# A minibinder for a Burkholderia universal stress protein

The target is a universal stress protein from Burkholderia.

Target sequence: MYERIFAALDGSRSARLALDEAITLARDSGSLIIALCVVSDTPRIADVDSGYIDQRDPAGLAADEAAIAASDAETAFQLAGVRGIAQTIDACGENVSDVLARAAAEYDADLIVIGTHGRRGVRRLLLGSVAESLVRIADRPVLVVREGARACAGM

Starting binder: SLSEDDIDLELIFIENGFVHYFDFYKDGIINFLAREEGADPEDYPYDKIWSRAELIKYFNENLGIPADASTSRSFLAVKAAENYEKSRQ

Folding the sequences together gives this model.
């Protein structure tokens, strides 16, 4: 069974569904959940030079948004009666997926859980940029969670 | 207002370069093909369709893996993927 489940937070509904599945797994196995929200300290203001180049990872959050996501996760742990910690970490200019992969390794997680709204159908399965990158560089199992296609049919 | 049993949920479990896809809807589990990362899902037919109850029964009777009606969808998915990986060898 999994002993340490790492959950990525970004304040989205998909990340919340993923956190809920991590909580359910932890109740089944008595796991510790480590929930991490990545702070991007890079402003959304483009470079002041002649070419606007978005060099920041848009998957990161502002510090106050990250604190809210972490607080919501702590509340969810308490309400569900599971062992969990929620933290924020500053990316300091790194890509969100690199920060998540390194943090999961540092916590010795044996499962990574992450939300996505990737596409499917007649095209290749797309996991979203963070999940796709994380799967490539993580050296441990990844569970990707999203709301089913029929639930999203009205979109 | 919705229970977990009423919400369609997709779980994608990736381990050792294999992708295991599970689509949970109203007691249904779509146990899909295991394939190399990046393969087009359209090119691979689903391997078998299980109800949740059928998968639980199979776990208990054929694999000796304890499961019951309170066992979460994520646990069922992860254990099915692990069993598939073992049987592949």
């Amino acid at each position: 069974m999994y002993e340490r489940i790492f959950a990525a937070l970004d304040g989205s509904r998909s990340a919340r569904l993923a956190l809920d599945e991590a909580i359910t797994l932890a109740r089944d196995s008595g796991s510790l959940i480590i929930a991490l929200c990545v702070v991007s300290d890079t402003p959304r203001i483009a470079d002041v030079d002649s070419g606007y180049i978005d060099q920041r990872d848009p998957a990161g959050l502002a510090a106050d948004e990250a604190a809210i996501a972490a607080s919501d996760a702590e509340t969810a742990f308490q309400l569900a009666g599971v062992r969990g910690i929620a933290q924020t970490i500053d990316a300091c200019g790194e890509n969100v997926s690199d920060v998540l992969a390194r943090a999961a390794a540092e916590y010795d997680a044996d499962l990574i859980v992450i939300g996505t709204h990737g596409r499917r159908g007649v095209r290749r399965l797309l996991l979203g940029s963070v999940a796709e990158s994380l799967v490539r560089i993580a050296d441990r199992p990844v569970l990707v969670v999203r709301e089913g296609a029929r639930a999203c049919a009205g979109m | 207002s919705l229970s977990e049993d009423d919400i369609d949920l997709e779980l994608i479990f990736i381990e050792n370069g294999f992708v295991h896809y599970f689509d949970f809807y109203k007691d249904g589990i779509i146990n899909f093909l295991a394939r190399e990362e990046g393969a087009d899902p359209e090119d691979y037919p689903y391997d078998k369709i299980w109800s949740r109850a059928e998968l639980i029964k199979y776990f208990n009777e054929n694999l000796g893996i304890p499961a019951d009606a309170s066992t979460s969808r994520s646990f069922l998915a992860v254990k099915a993927a692990e069993n598939y990986e073992k049987s592949r060898q």

All structures here are modeled, and every effect on binding is predicted rather than measured.

## Leu9→Tyr + Ile12→Met + Glu42→Asp

Computed binding falls sharply from that of the starting design. On the binder's first strand, Leu9 originally rests against target Glu21, while Ile12 touches target Leu125 and pairs its backbone with Val144. Binder loop residue Glu42 meets target Val122. The candidate cannot be placed reliably, and no single edit can be blamed.

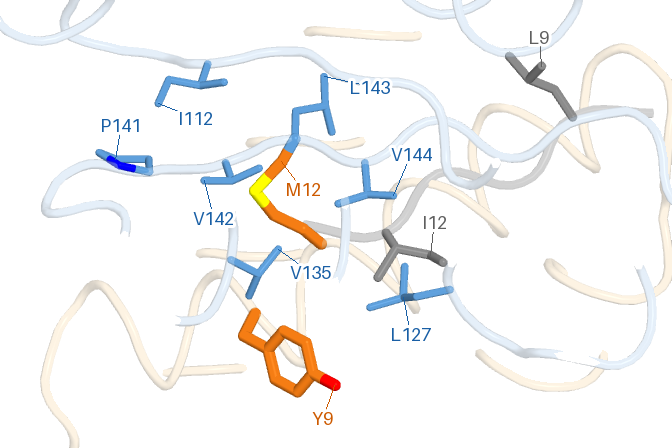
Ile12→Met and Leu9→Tyr near target Val142, Leu143 and Val144, with old side chains gray, new ones orange and target residues blue. Only one of the repeated predictions is pictured each time, with dashes for its possible hydrogen bonds; some don't hold up in repeat predictions, and the text doesn't count them.

## Leu9→Pro + Leu11→Tyr + Phe75→Met

This candidate is predicted to be severely damaging. Binder Leu11 normally covers target Leu143 and Val145, and Phe75, on the binder's second helix, meets target Met1 and Asp28. No dependable pose remains. Proline may distort the strand, and tyrosine may crowd a nonpolar patch.

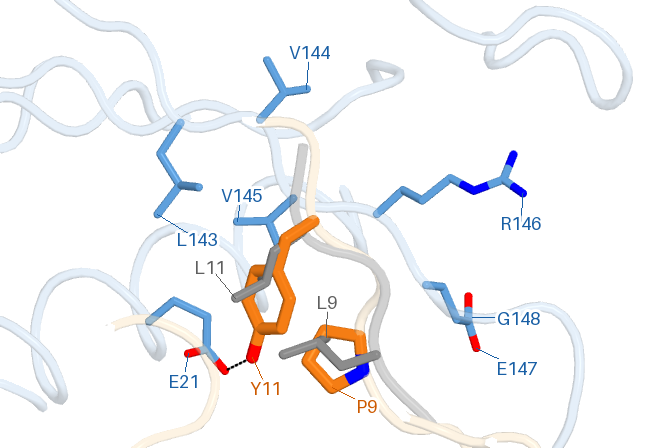
Leu11→Tyr and Leu9→Pro beside target Glu21, Leu143 and Val145.

## Tyr25→Ile + Glu37→Lys + Ser70→Gly

The predicted effect is negative, and the docking becomes uncertain. Binder Tyr25, on the second strand, and loop residue Glu37 have no lasting target contact, while loop residue Ser70 only grazes target Asp28. Direct contacts do not explain the loss.

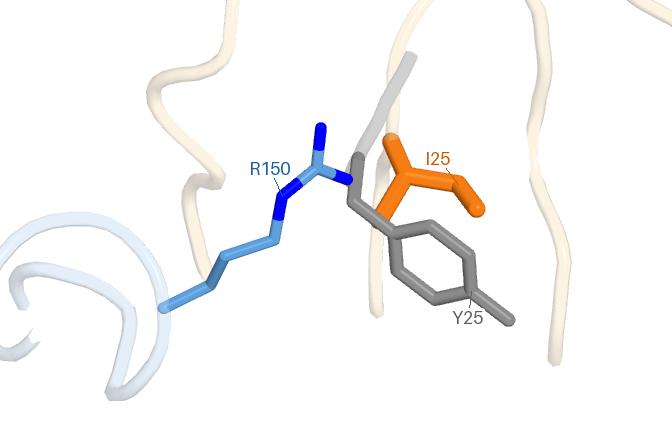
Tyr25→Ile with target Arg150.

## Leu9→Ile

Computed binding goes down. The side chain moves from target Glu21 to Leu143 as the binder shifts. Binder Asp6 replaces Asp8 as the backbone partner of target Gly148, and binder Glu10 loses its backbone bond to target Arg146. Even an isomer, it seems, can let the strand slip out of register.

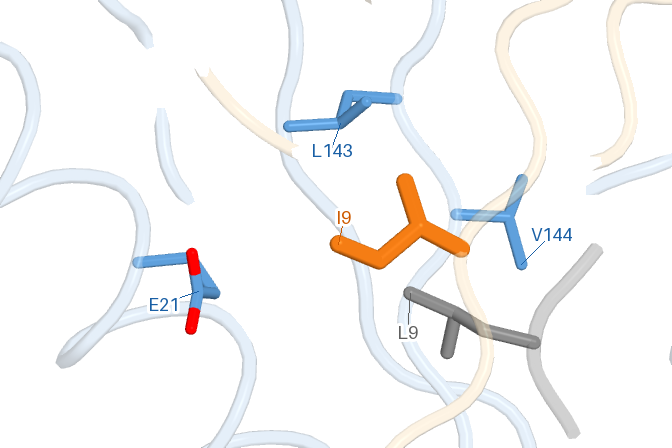
Leu9→Ile near target Glu21 and Leu143, with the old binder overlaid on the new pose.

## Leu11→Pro + Phe13→Met + Glu42→Trp

These edits are predicted to destabilize the complex greatly. They replace binder Leu11 and Phe13, which together cover target Pro141, Leu143 and Val145, and enlarge the loop residue beside target Val122. The pose is unresolved, and disruption of the strand by proline is one plausible cause.

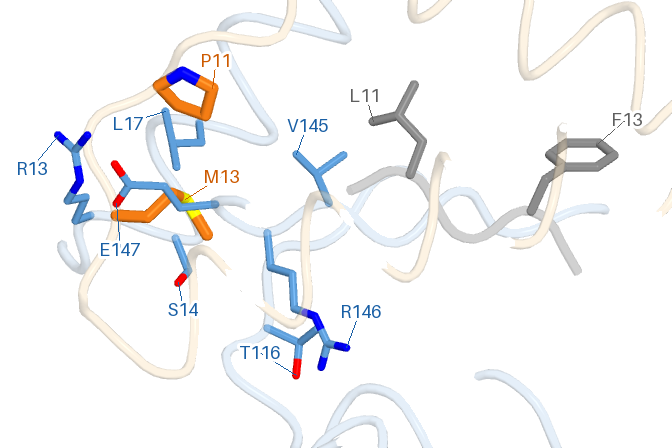
Phe13→Met and Leu11→Pro overlaid on the earlier pose, with target Leu17, Val145 and Arg146.

## Glu10→Gln

The edit is predicted to be damaging. Binder Glu10 holds target Arg146 through both backbone hydrogen bonding and a salt bridge. Glutamine keeps roughly the shape but yields no reliable pose, which suggests that the negative charge matters.

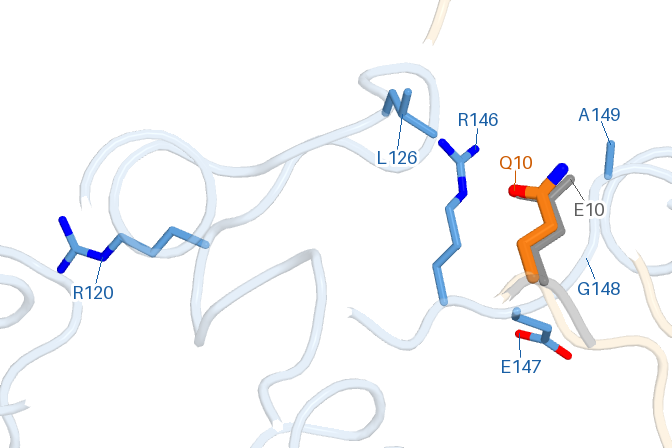
Glu10→Gln beside target Arg146 and Gly148.

## His20→Phe + Leu33→Ala + Ser74→Ala

Computed binding declines. Binder strand positions 20 and 33 have no steady target contact before or after. On the second helix, Ala74 still touches target Leu25 but lacks the hydroxyl that bonded to Glu21. The first strand also slips, pairing binder Asp8 with target Arg146. The lost hydrogen bond may contribute, though it is not tested alone.

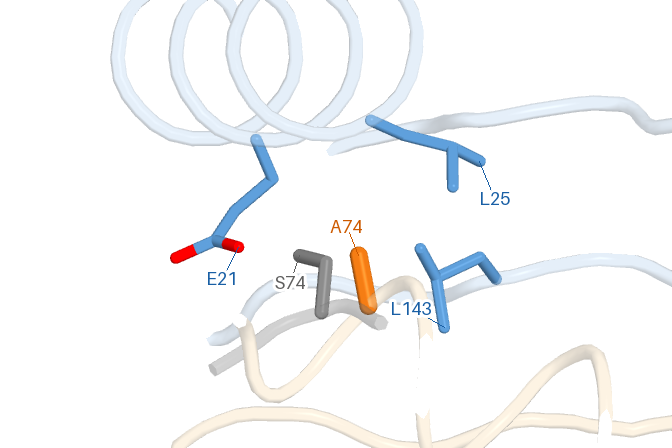
Ser74→Ala near target Glu21 and Leu25.

## Leu9→Arg

The predicted effect is strongly negative. Leucine's contact with target Glu21 gives way to an uncertain pose. Although a neighboring glutamate might seem to invite arginine, this position probably needs nonpolar packing more than an opposite charge.

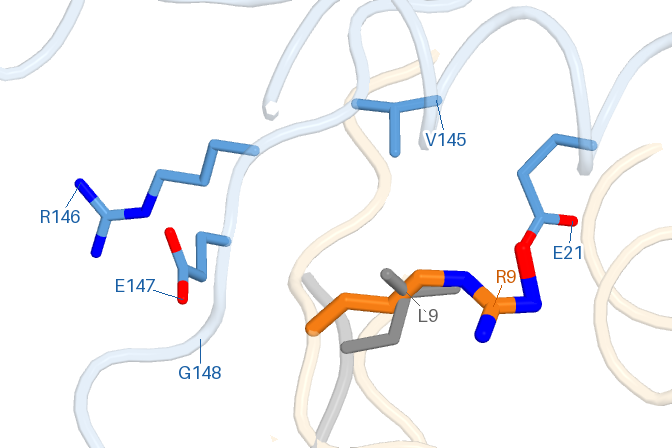
Leu9→Arg beside target Glu21 and Val145.

## Leu9→Ile + Glu15→Arg + Lys79→Phe

Computed binding goes up, and this candidate replaces the starting design as the current lead. Binder Ile9 stays against target Glu21, and helix residue Phe79 keeps the contact with target Met1. On the first strand, Arg15 still touches target Pro141 and adds a hydrogen bond to Tyr2. Binder Phe13 also gains target Leu111 and Val142.

Since Leu9→Ile alone is unfavorable, the benefit probably comes from its companions or from the combination.

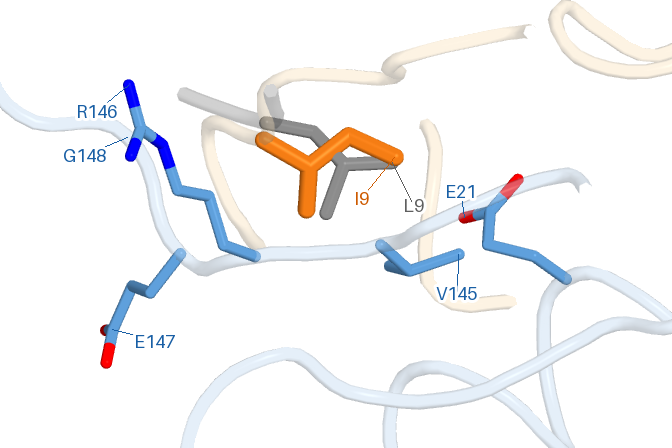
Leu9→Ile beside target Glu21 and Val145.

## Asn31→Lys

This edit is predicted to be advantageous and joins the current lead. Neither residue at this third-strand position steadily touches the target. A salt bridge appears between binder Asp8 and target Arg150, so the effect may be indirect.

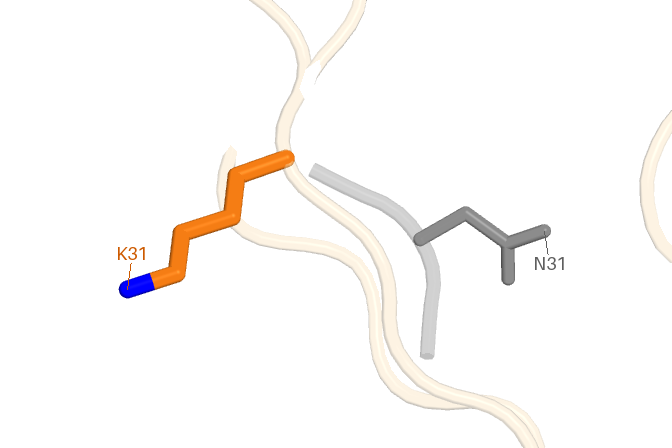
Asn31→Lys, with the old binder overlaid on the new pose and no target residue close enough to draw.

## Glu37→Leu

Computed binding drops steeply. The leucine gives this binder loop position a contact with target Val135, while binder Ile12 loses its packing against target Val144. Other contacts form too, so the size of the loss is poorly explained. An added hydrophobic contact is no guarantee of improvement.

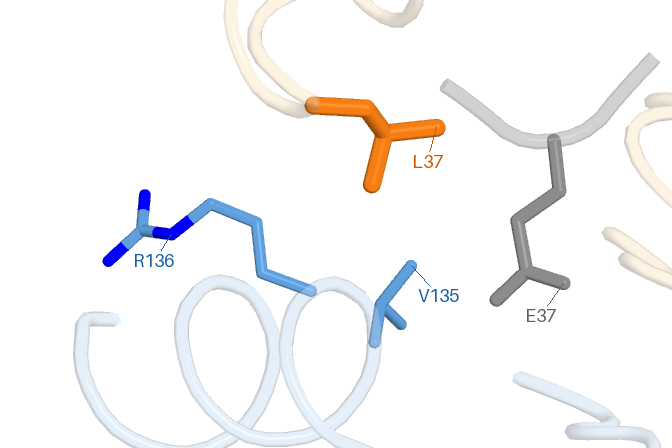
Glu37→Leu near target Val135 and Arg136, with the old binder overlaid on the new pose.

## Glu10→Leu

The change is predicted to destabilize the complex severely, leaving no trustworthy pose. Leucine cannot reproduce the glutamate's salt bridge to target Arg146. Together with the glutamine result, this points to a need for the carboxylate.

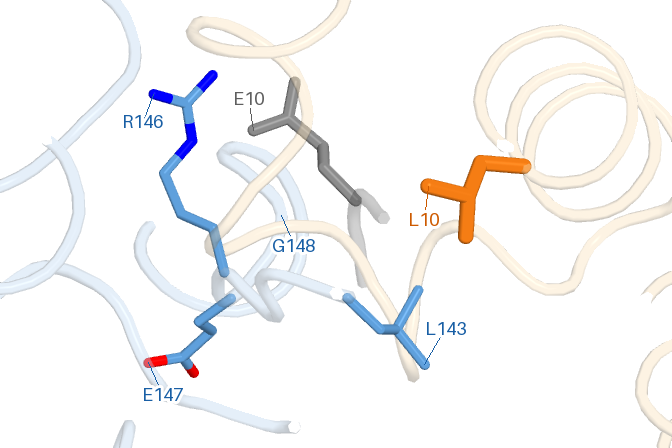
Glu10→Leu overlaid on the earlier pose, near target Arg146 and Gly148.

## Ile9→Gln

This candidate is predicted to be highly damaging. Binder Ile9 lies against target Glu21, whereas the glutamine variant finds no settled placement. As with arginine, a polar side chain appears to suit the site poorly.

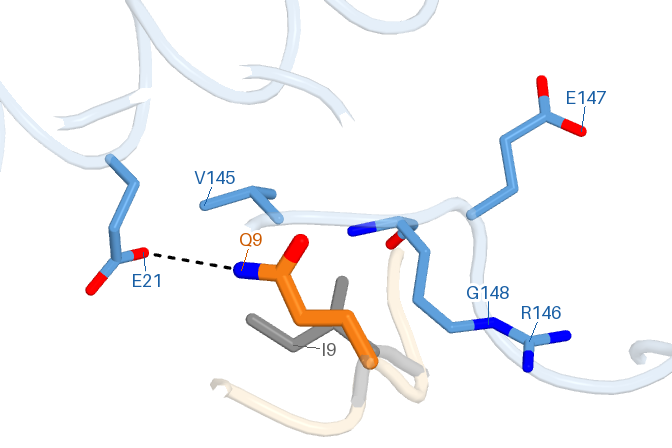
Ile9→Gln beside target Glu21 and Val145.

## Leu11→Val

Computed binding falls far below that of the current lead, and the pose becomes uncertain. Binder Leu11 spans target Leu143 and Val145. Valine is also nonpolar and favors strands, but it may be too short to fill that space.

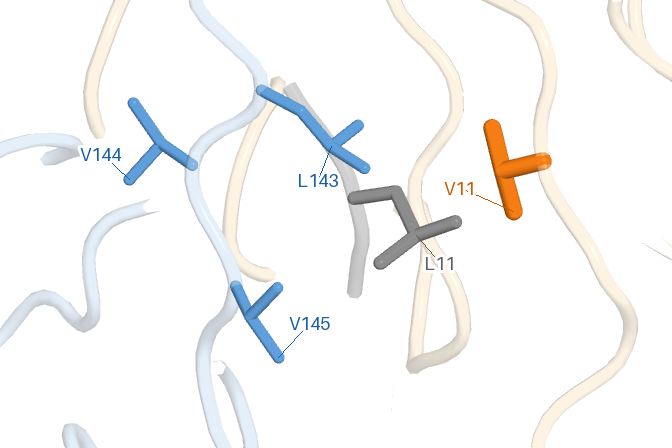
Leu11→Val overlaid on the earlier pose, with target Leu143, Val144 and Val145.

## Glu10→Tyr + Ile12→Val + Ser72→His

The predicted effect is heavily negative, with no clear docking. The edits remove the charge facing target Arg146, shorten the side chain on target Val144, and replace a loop serine that touches target Thr24 and hydrogen-bonds to Asp28. Earlier results make the loss of binder Glu10 a likely contributor.

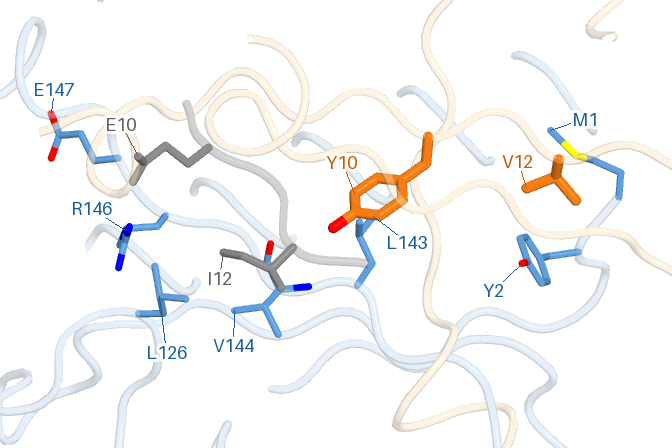
Glu10→Tyr and Ile12→Val overlaid on the earlier pose, near target Val144 and Arg146.

## Leu2→Ile + Pro45→Phe + Phe79→Lys

Together these edits are predicted to stabilize the complex, and all enter the current lead. Binder positions 2, in a loop, and 45, in the fourth strand, make no lasting target contact. The restored Lys79 only brushes target Met1, where phenylalanine packed.

Elsewhere, binder Ile7, Ile9 and Leu11 gain target Gly148, Val145 and Glu21, respectively, while Leu11 leaves target Leu143. The strand may be seated better, but no edit can be credited individually.

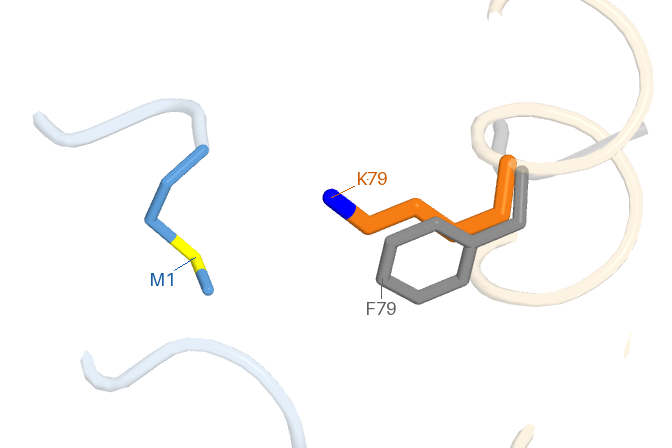
Phe79→Lys beside target Met1.

## Glu42→Arg

Computed binding goes down sharply, and no reliable pose emerges. In the current lead, loop residue Glu42 has no persistent target contact, so lost contacts offer no explanation. The charge reversal might cause repulsion from target Arg124, but that is conjecture.

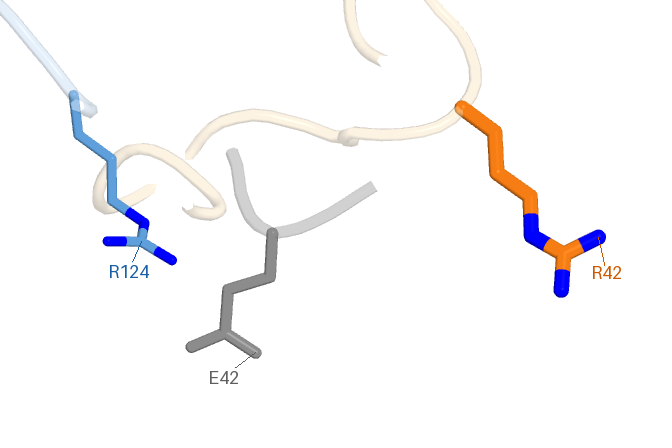
Glu42→Arg overlaid on the earlier pose, with target Arg124.

## Glu82→Tyr

This edit is predicted to be very damaging. On the binder's second helix, Glu82 only skims target Met1 and Tyr2, whereas tyrosine packs against both. The binder shifts, however: its Asp8 switches backbone partner from target Gly148 to Arg146, and its Ile9 leaves target Glu21. The local gain apparently costs the strand its alignment.

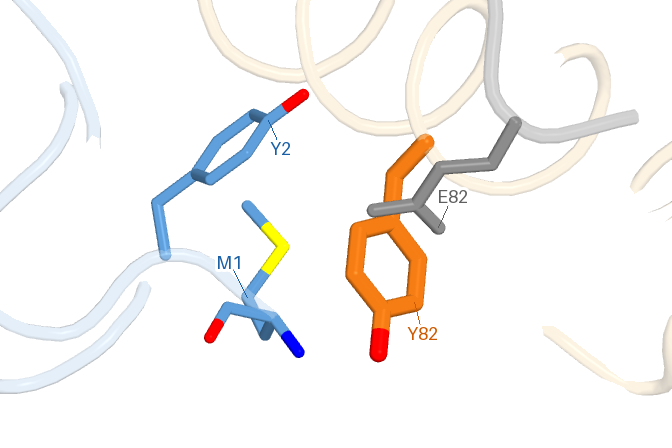
Glu82→Tyr near target Met1 and Tyr2, with the old binder overlaid on the new pose.

## Leu2→Ile + Leu9→Ile + Glu15→Arg + Asn31→Lys + Pro45→Phe

The best design carries these net edits, with position 79 back at lysine. Its computed binding is far better than the starting design's, and its interface is modeled with confidence.

Final binder: SISEDDIDIELIFIRNGFVHYFDFYKDGIIKFLAREEGADPEDYFYDKIWSRAELIKYFNENLGIPADASTSRSFLAVKAAENYEKSRQ

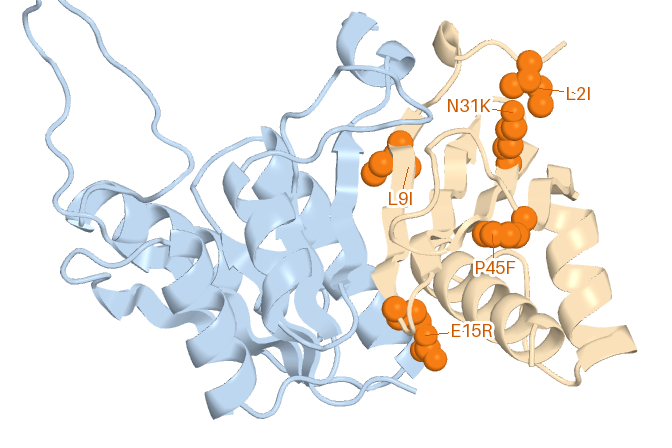
The final complex, with the target pale blue, the binder pale orange and side chains that differ from the start as orange spheres.

## What the target wants from a binder

The predictions favor a binder strand paired in register with the target's. Binder Asp8, Glu10, Ile12 and Ile14 form backbone hydrogen bonds with target Gly148, Arg146, Val144 and Val142, respectively. Glutamate is favored at position 10, opposite target Arg146, and Asp8 adds a salt bridge to target Arg150.

Nonpolar side chains line this pairing. Binder positions 9 and 11 meet target Glu21 and Val145, with an aliphatic residue favored at 9 and leucine at 11. Ile12 covers target Leu125 and Val144, Phe13 sits among target Tyr2, Leu111 and Pro141 to Leu143, and Ile14 meets target Val135. Binder Arg15 hydrogen-bonds to target Tyr2.

The binder's second helix and the loop before it supply polar support: Ser72 bonds to target Asp28, while Arg73 and Ser74 engage target Glu21. Binder Phe75 and Val78 add packing against target Leu25 and Tyr2, respectively. These roles rest on modeled contacts, without isolated edits to confirm them.

The predictions disfavor polar residues at binder position 9, loss of the charge at 10, shortening at 11, leucine at 37, arginine at 42 and tyrosine at 82. Every candidate seen to slip in register loses computed binding, even when it makes new contacts.